Picture a phenylalanine on a helix of our target, with an alanine and a methionine from the binder resting against it. That ring belongs to a bacterial pyridoxal phosphate-dependent enzyme with the class I/II aminotransferase fold, and we may be looking at just one domain. The structures and the effects on binding all come from a prediction model, so take them as plausible guesses that nobody has measured.

Here is the target: MNLQGHTTGNINSIAQKATIEALNGTQEPVKNMIKEYAKRREYMVNRLNKIEGIKCNYPDGAFYAFPNVTALYDKKYNGNIIGNDVNVAKFFLEKAHVAVVPGVAFNYPDHVRFVFAKSLEEIKEGLDRIERAIKKLN

And here is the starting design, a 67-residue minibinder: QKPTLMEKLIVNILDAGKGKDEKMRRKALRTIGKLLGIDDYKEVKRRVKKIKKKAGKEDLKFEFPED

Computed backbone of the complex, before any changes:
């Protein structure tokens, strides 16, 4: 078993920690992490669905939200129609300072991927910035 | 030498594509090109290598498809 790989740090860190804890026979830290991420997921999905232009089905997976963003495509940013998920991701980055992965990068276009690696407070702040940025679109 | 938010996003896309088949790795690089406004594959590859170094992610093993 090779579990000490130099970590990528991002998406895989939760899975790596859960694997290491299970191999050590200690389950309580894993359960607490799972509960914490479920709380972040619930908050994020509920809040995304309250933001105009974003529709998020409750995800099957525990660690990502994949909202549909097609309702933003007809809006203009910097005089140009947004038009696709890459441009939504660019808009969120530039105006809300939130990095989301465009779904086309994983063959799931018209969606963007949010991750739950940040604190609940950081998630709330990021989604507040996204909502304000969207309200300013034409 | 702190990476920008765009550079962190690019690292996340690389991480999502690492270890995937060639089609998926090409999609990741095309997406990165669109985000950077770069059409030339050799230039995307060069920029990605520079970003990995800046972000301290040189150990991220992303296999670049051939041109």
């Amino acid at each position: 078993m090779n579990l000490q790989g130099h970590t990528t740090g991002n998406i895989n860190s939760i899975a790596q920690k859960a694997t290491i804890e299970a191999l050590n026979g200690t389950q309580e830290p894993v359960k607490n992490m799972i509960k914490e991420y479920a709380k972040r997921r619930e908050y994020m999905v509920n809040r995304l669905n309250k933001i105009e232009g974003i529709k998020c089905n409750y995800p099957d997976g525990a660690f990502y939200a994949f909202p549909n963003v097609t309702a933003l495509y007809d809006k203009k940013y910097n005089g140009n129609i947004i038009g696709n998920d890459v441009n939504v991701a660019k808009f969120f980055l530039e105006k809300a300072h939130v990095a989301v992965v465009p779904g086309v990068a994983f063959n799931y276009p018209d969606h963007v991927r949010f991750v739950f690696a940040k604190s609940l407070e950081e998630i709330k702040e990021g989604l507040d910035r996204i909502e304000r940025a969207i309200k300013k679109l034409n | 030498q702190k990476p920008t938010l765009m550079e962190k996003l690019i690292v996340n896309i690389l991480d999502a594509g690492k270890g995937k088949d060639e089609k998926m790795r090409r999609k990741a690089l095309r997406t990165i090109g669109k985000l950077l406004g770069i059409d030339d594959y050799k230039e995307v590859k060069r920029r990605v290598k520079k970003i990995k170094k800046k972000a301290g992610k040189e150990d991220l093993k992303f296999e670049f498809p051939e041109d």

The binder meets the target with two helices. The first brings Leu5, Met6, Leu9 and Ala16, and the second brings Met24, Lys27, Thr31, Lys34 and Leu35. The ring we began with is the target's Phe106. A script picks each edit and applies it to the best design so far, which we'll call the parent.

## Mutant 1: M6V

Relative to the parent, M6V is predicted to bind worse. Met6, on the binder's first helix, rests against the target's Leu93, and with valine there the model cannot place the binder reliably. Valine is shorter, branched next to the backbone and less comfortable in a helix, so either reach or helix stability may suffer. We keep methionine.

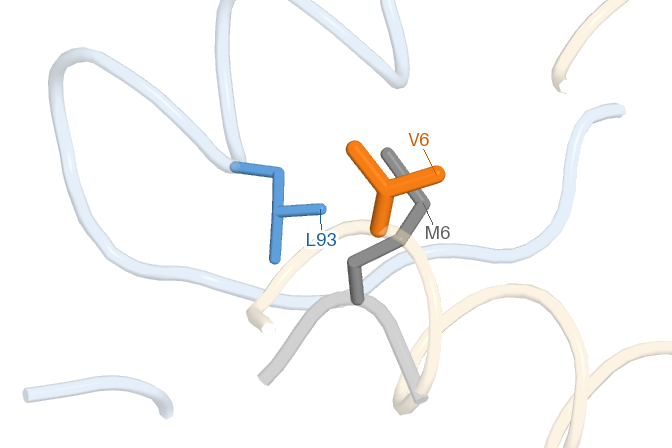
M6V beside the target's Leu93, with the old side chain gray, the new one orange and target residues blue. The close-ups each come from a single predicted structure, whose polar contacts are dashed; the text goes by what most predictions agree on, which may be fewer bonds.

## Mutant 2: K27W

In complex with the target, K27W is predicted to reduce affinity sharply. Lys27, on the binder's second helix, lies against the target's Asn107 and hydrogen-bonds to it. Tryptophan leaves us without a trustworthy complex. Presumably its rigid double ring cannot follow the path of a slender lysine to that polar partner. Lysine stays.

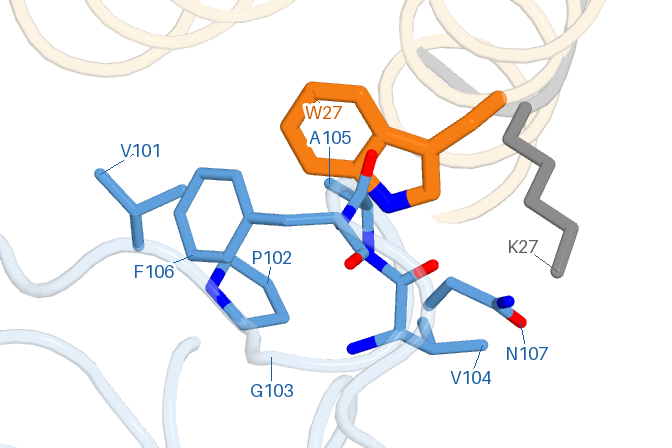
K27W laid onto the parent's pose, near target residues Val101 through Asn107.

## Mutant 3: L9E

What L9E does to predicted binding is weaken it greatly. The binder's Leu9 makes a hydrophobic contact from the first helix to Val101, in a target loop. With glutamate, no convincing arrangement emerges. A carboxylate pressed against valine would give up water and get little back, which is the likely cost. We leave leucine in place.

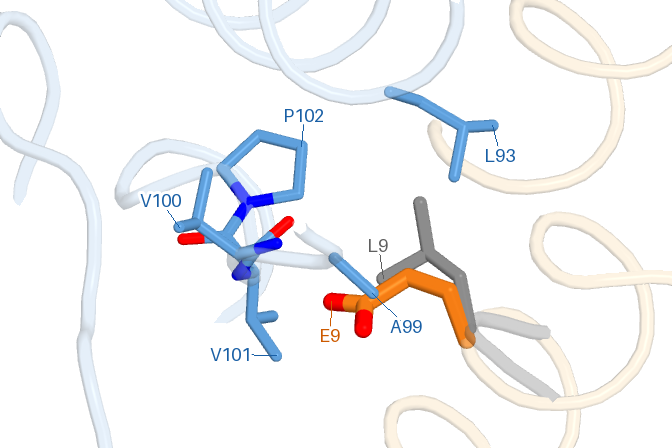
L9E overlaid on the parent's pose, with the target's Leu93 and Ala99 through Pro102.

## Mutant 4: L5F

Compared with the parent, L5F is expected to bind far worse. Leu5, early in the binder's first helix, nestles against the target's Leu93 and His97. Phenylalanine is hydrophobic too, yet the docking becomes uncertain. That suggests shape matters here, with a flat ring a poor substitute for leucine's forked tip. The parent stands.

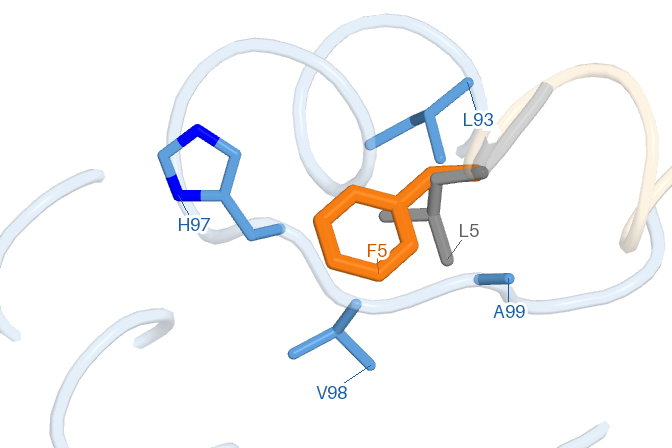
L5F set onto the parent's pose, beside the target's Leu93, His97, Val98 and Ala99.

## Mutant 5: T31Y

For this complex, T31Y comes out as a large loss of predicted affinity. Thr31, on the binder's second helix, touches the target's Pro102 and Ala105. Those are compact side chains, so the helix probably comes close and leaves little room for tyrosine. The model finds no dependable fit, and we keep threonine.

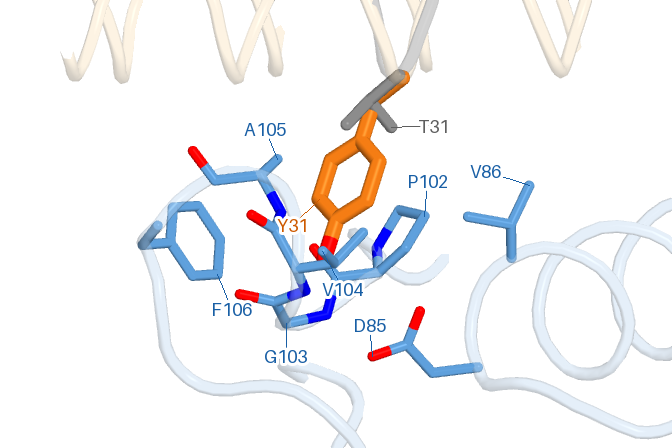
T31Y laid onto the parent's pose, with the target's Asp85, Val86 and Pro102 through Phe106.

## Mutant 6: T31I

The expected effect of T31I on binding is a steep drop. Isoleucine keeps threonine's branching but swaps the hydroxyl for an ethyl group, and the binder's position against the target's Pro102 and Ala105 becomes doubtful. Both replacements here are larger than threonine, so crowding could explain both, though the hydroxyl itself may matter. Threonine stays again.

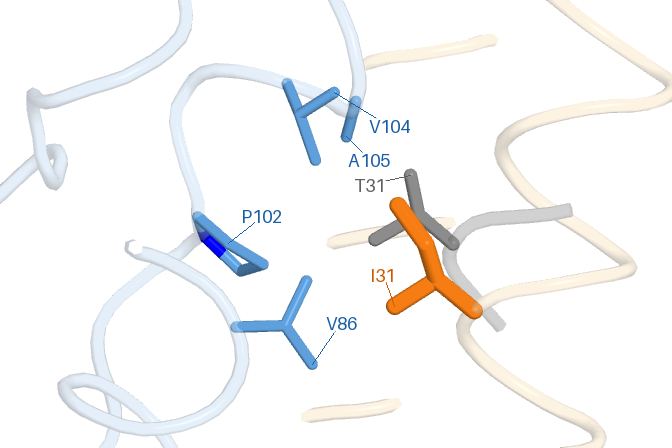
T31I among the target's Val86, Pro102, Val104 and Ala105.

## Mutant 7: V11M

Relative to the parent, V11M is predicted to bind about the same. Position 11 is on the binder's first helix, and neither valine nor methionine holds a lasting contact with the target. Extra hydrophobic surface presumably earns nothing without a partner to cover. With no gain, we stay with valine.

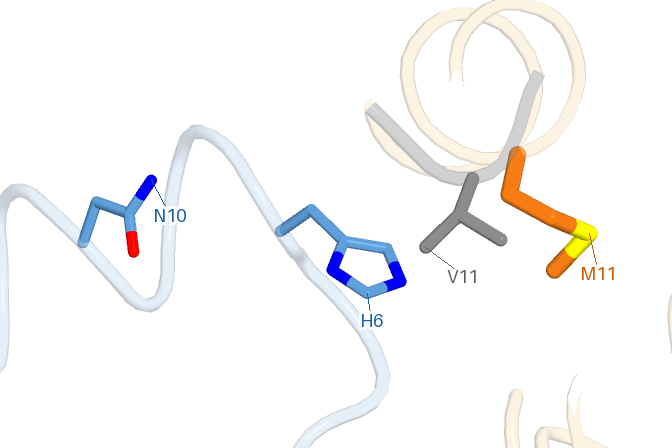
V11M, shown with the target's His6 and Asn10.

## Mutant 8: D15Y

With the target present, D15Y is computed to lower affinity severely. Asp15, on the binder's first helix, only grazes the target's Asn10, yet tyrosine leaves the binding mode unresolved. So light a contact doesn't explain so large an effect. Added bulk or lost negative charge could each contribute. We keep aspartate.

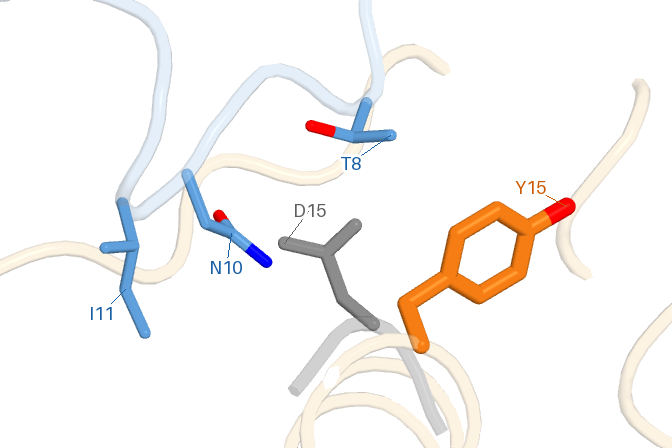
D15Y overlaid on the parent's pose, near the target's Thr8, Asn10 and Ile11.

## Mutant 9: K27V

What K27V does to modelled binding is reduce it. Valine has neither the length nor the amine that the binder's Lys27 offers the target's Asn107, and the model is unsure where the binder sits. Since a large ring and a small branched group both lose here, a long, flexible, polar side chain seems to suit this spot. Lysine carries on.

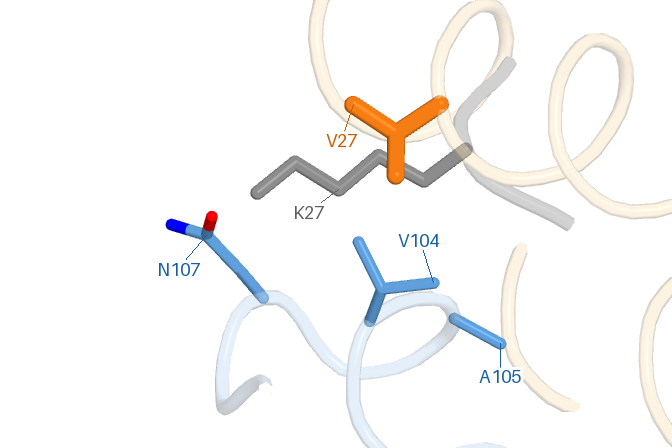
K27V beside the target's Val104, Ala105 and Asn107.

## Mutant 10: L35F

Against the parent, L35F is expected to bind much more weakly. Leu35, on the binder's second helix, leans on Val86 in a target helix. Phenylalanine preserves the hydrophobic character but yields no well-defined complex. The ring may simply be too broad for the space between the helices. Leucine remains.

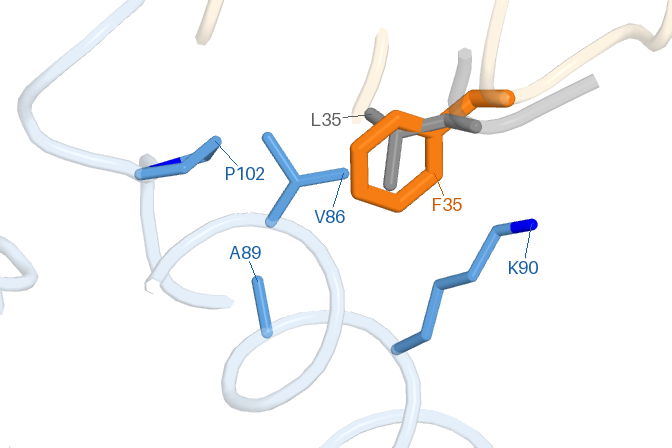
L35F with the target's Val86, Ala89, Lys90 and Pro102.

## Mutant 11: L35R

For the bound pair, L35R is predicted to be a strongly affinity-reducing change. Arginine puts a long, charged side chain where the binder's leucine meets the target's Val86, and the placement is again unreliable. Together with phenylalanine, this suggests the position needs both a nonpolar surface and a modest size. The parent is unchanged.

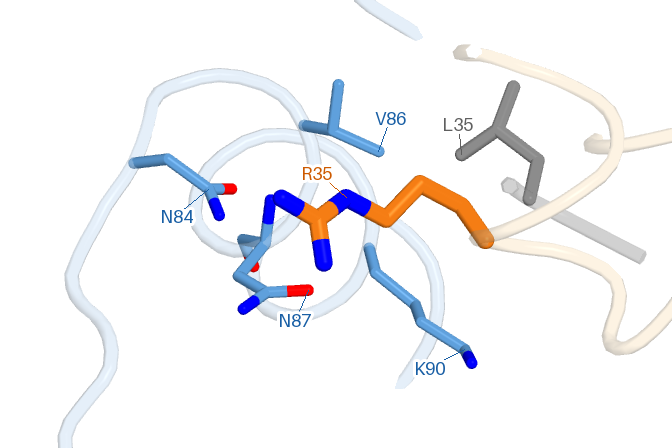
L35R set onto the parent's pose, near the target's Asn84, Val86, Asn87 and Lys90.

## Mutant 12: L5K

The predicted effect of L5K is to weaken binding. The binder's Leu5 sits against the target's Leu93 and His97, and with lysine the model settles on no clear arrangement. Lysine has a hydrocarbon stem, but it is unbranched and ends in a charge. Like phenylalanine, it probably fails to reproduce leucine's snug fit, so we keep leucine.

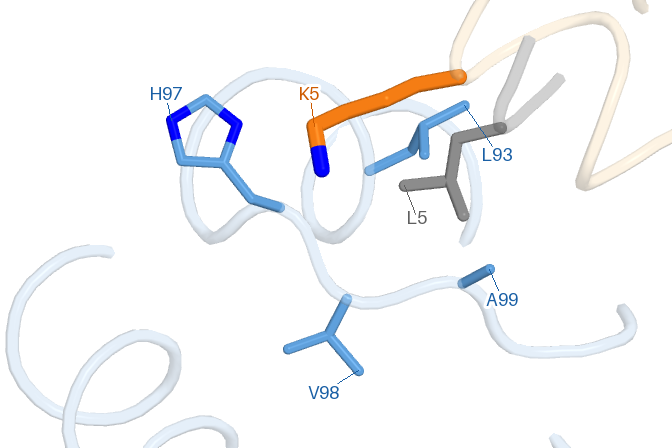
L5K beside the target's Leu93, His97, Val98 and Ala99.

## Mutant 13: M6F

Relative to the parent, M6F is computed to bind far worse. Replacing the binder's Met6 with a ring turns its contact with the target's Leu93 into a complex we can't trust. Valine and phenylalanine are both hydrophobic and both lose, which points to methionine's combination of length and flexibility. Methionine stays.

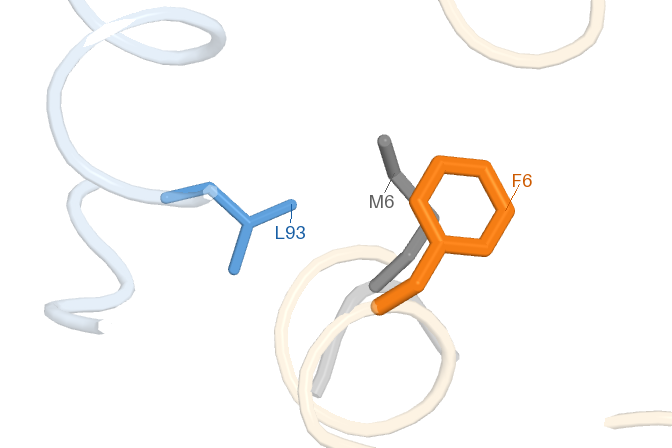
M6F next to the target's Leu93.

## Mutant 14: A16D

In complex with the target, A16D is predicted to enhance affinity greatly. Ala16, on the binder's first helix, touches the target's Phe106. Aspartate keeps that contact and adds a salt bridge to Arg113, in a target loop. The gain most likely comes from this charge pairing, which alanine's methyl group cannot offer. This mutant becomes the parent.

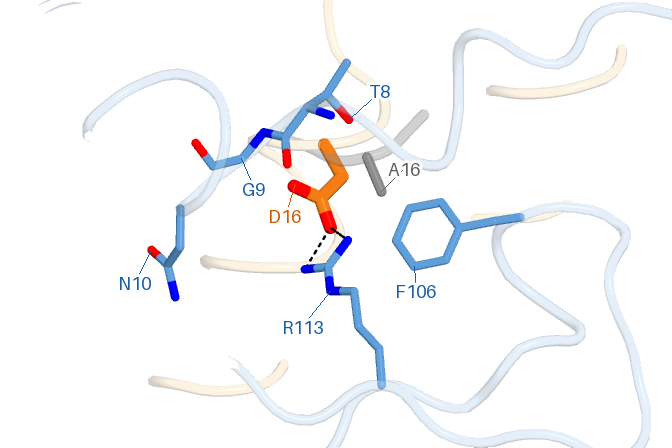
A16D with the target's Phe106, Arg113 and Thr8 through Asn10.

## Mutant 15: K20V

What K20V does to the new parent's computed binding is cut it drastically. Lys20 sits in a binder loop and just brushes the target's Gly5 and Thr8. With valine, the model loses confidence in the complex. Those faint contacts don't account for this, though a branched residue might disturb the turn between the helices. We keep lysine, along with A16D.

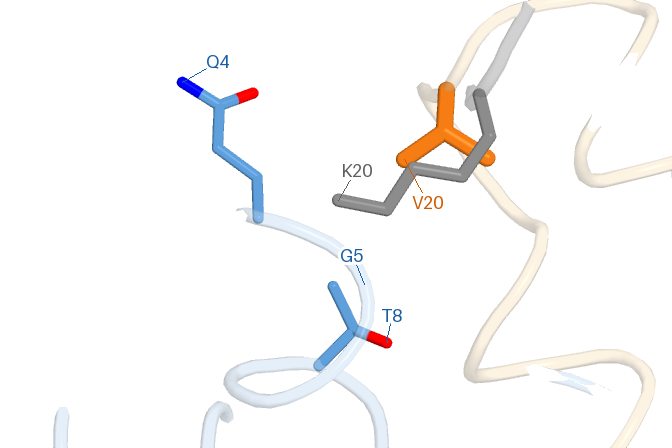
K20V laid onto the parent's pose, near the target's Gln4, Gly5 and Thr8.

## Mutant 16: N12E

Relative to the parent, N12E is predicted to bind better. Asn12, about a turn from Asp16 on the binder's first helix, has no consistent target partner. Glutamate lies against the target's Val101 and forms a salt bridge with Arg113. Its extra length plausibly lets the stem cover the valine while the charged tip reaches the arginine. The parent now carries N12E+A16D.

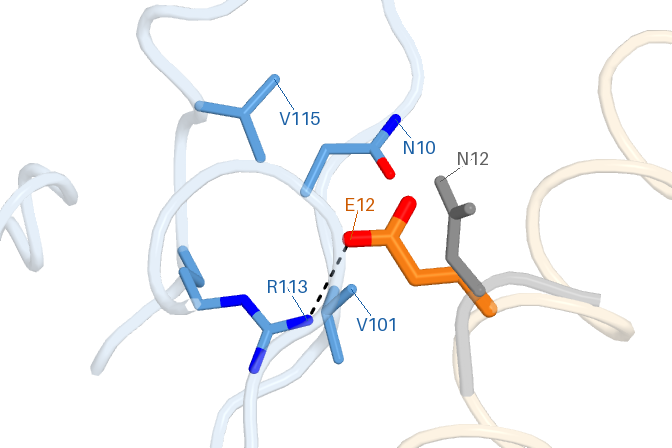
N12E among the target's Asn10, Val101, Arg113 and Val115.

## Mutant 17: M6V

On this parent, M6V is predicted to be a strongly affinity-reducing change. This time the binder's valine does touch the target's Leu93, as methionine did, so the contact partner alone doesn't explain the loss. Valine may cover less of the leucine or destabilize the helix. An edit can evidently keep a contact and still cost a lot. We retain methionine.

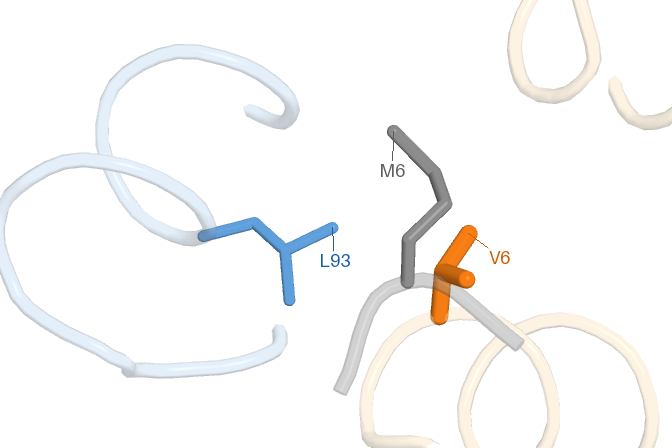
M6V in the N12E+A16D background, beside the target's Leu93.

## What the target wants

The best design overall is N12E+A16D, with a confidently modelled interface and far better predicted binding than the start.

Here is its sequence: QKPTLMEKLIVEILDDGKGKDEKMRRKALRTIGKLLGIDDYKEVKRRVKKIKKKAGKEDLKFEFPED

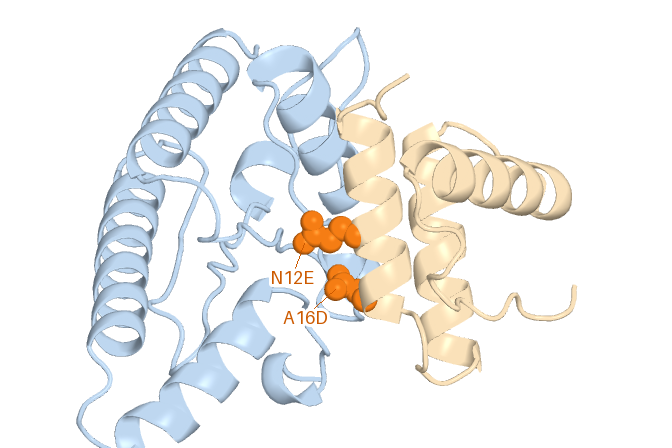
The whole final complex, with the target pale blue, the binder pale orange and the changed side chains, Glu12 and Asp16, as orange spheres.

The predictions favor acidic side chains at binder positions 12 and 16, both paired with the target's Arg113. In the final model Glu12 also rests on Val101, while Asp16 no longer shows its contact with Phe106. Placement matters, since glutamate at position 9 is heavily penalized.

Around those salt bridges, they favor closely fitted hydrophobic residues. On the first helix, the binder's Leu5 meets the target's Leu93, His97, Val98 and Ala99, Met6 meets Leu93, and Leu9 meets Val101. On the second, Leu35 meets the target's Val86, Lys90 and Pro102, and the small Thr31 fits against Pro102 and Ala105. Lysine is favored at position 27, beside the target's Asn107, although the final model shows packing there without the earlier hydrogen bond. The binder's Met24, against Phe106 and Asn107, and its Lys34, against Val86, also contribute contacts but remain untested.

As for what to avoid, the predictions argue against aromatic rings at binder positions 5, 6, 15, 27, 31 and 35, charges at 5, 9 and 35, valine at 6, 20 and 27, and even isoleucine at 31. They favor leaving the fitted contacts alone and giving the target's Arg113 acidic partners.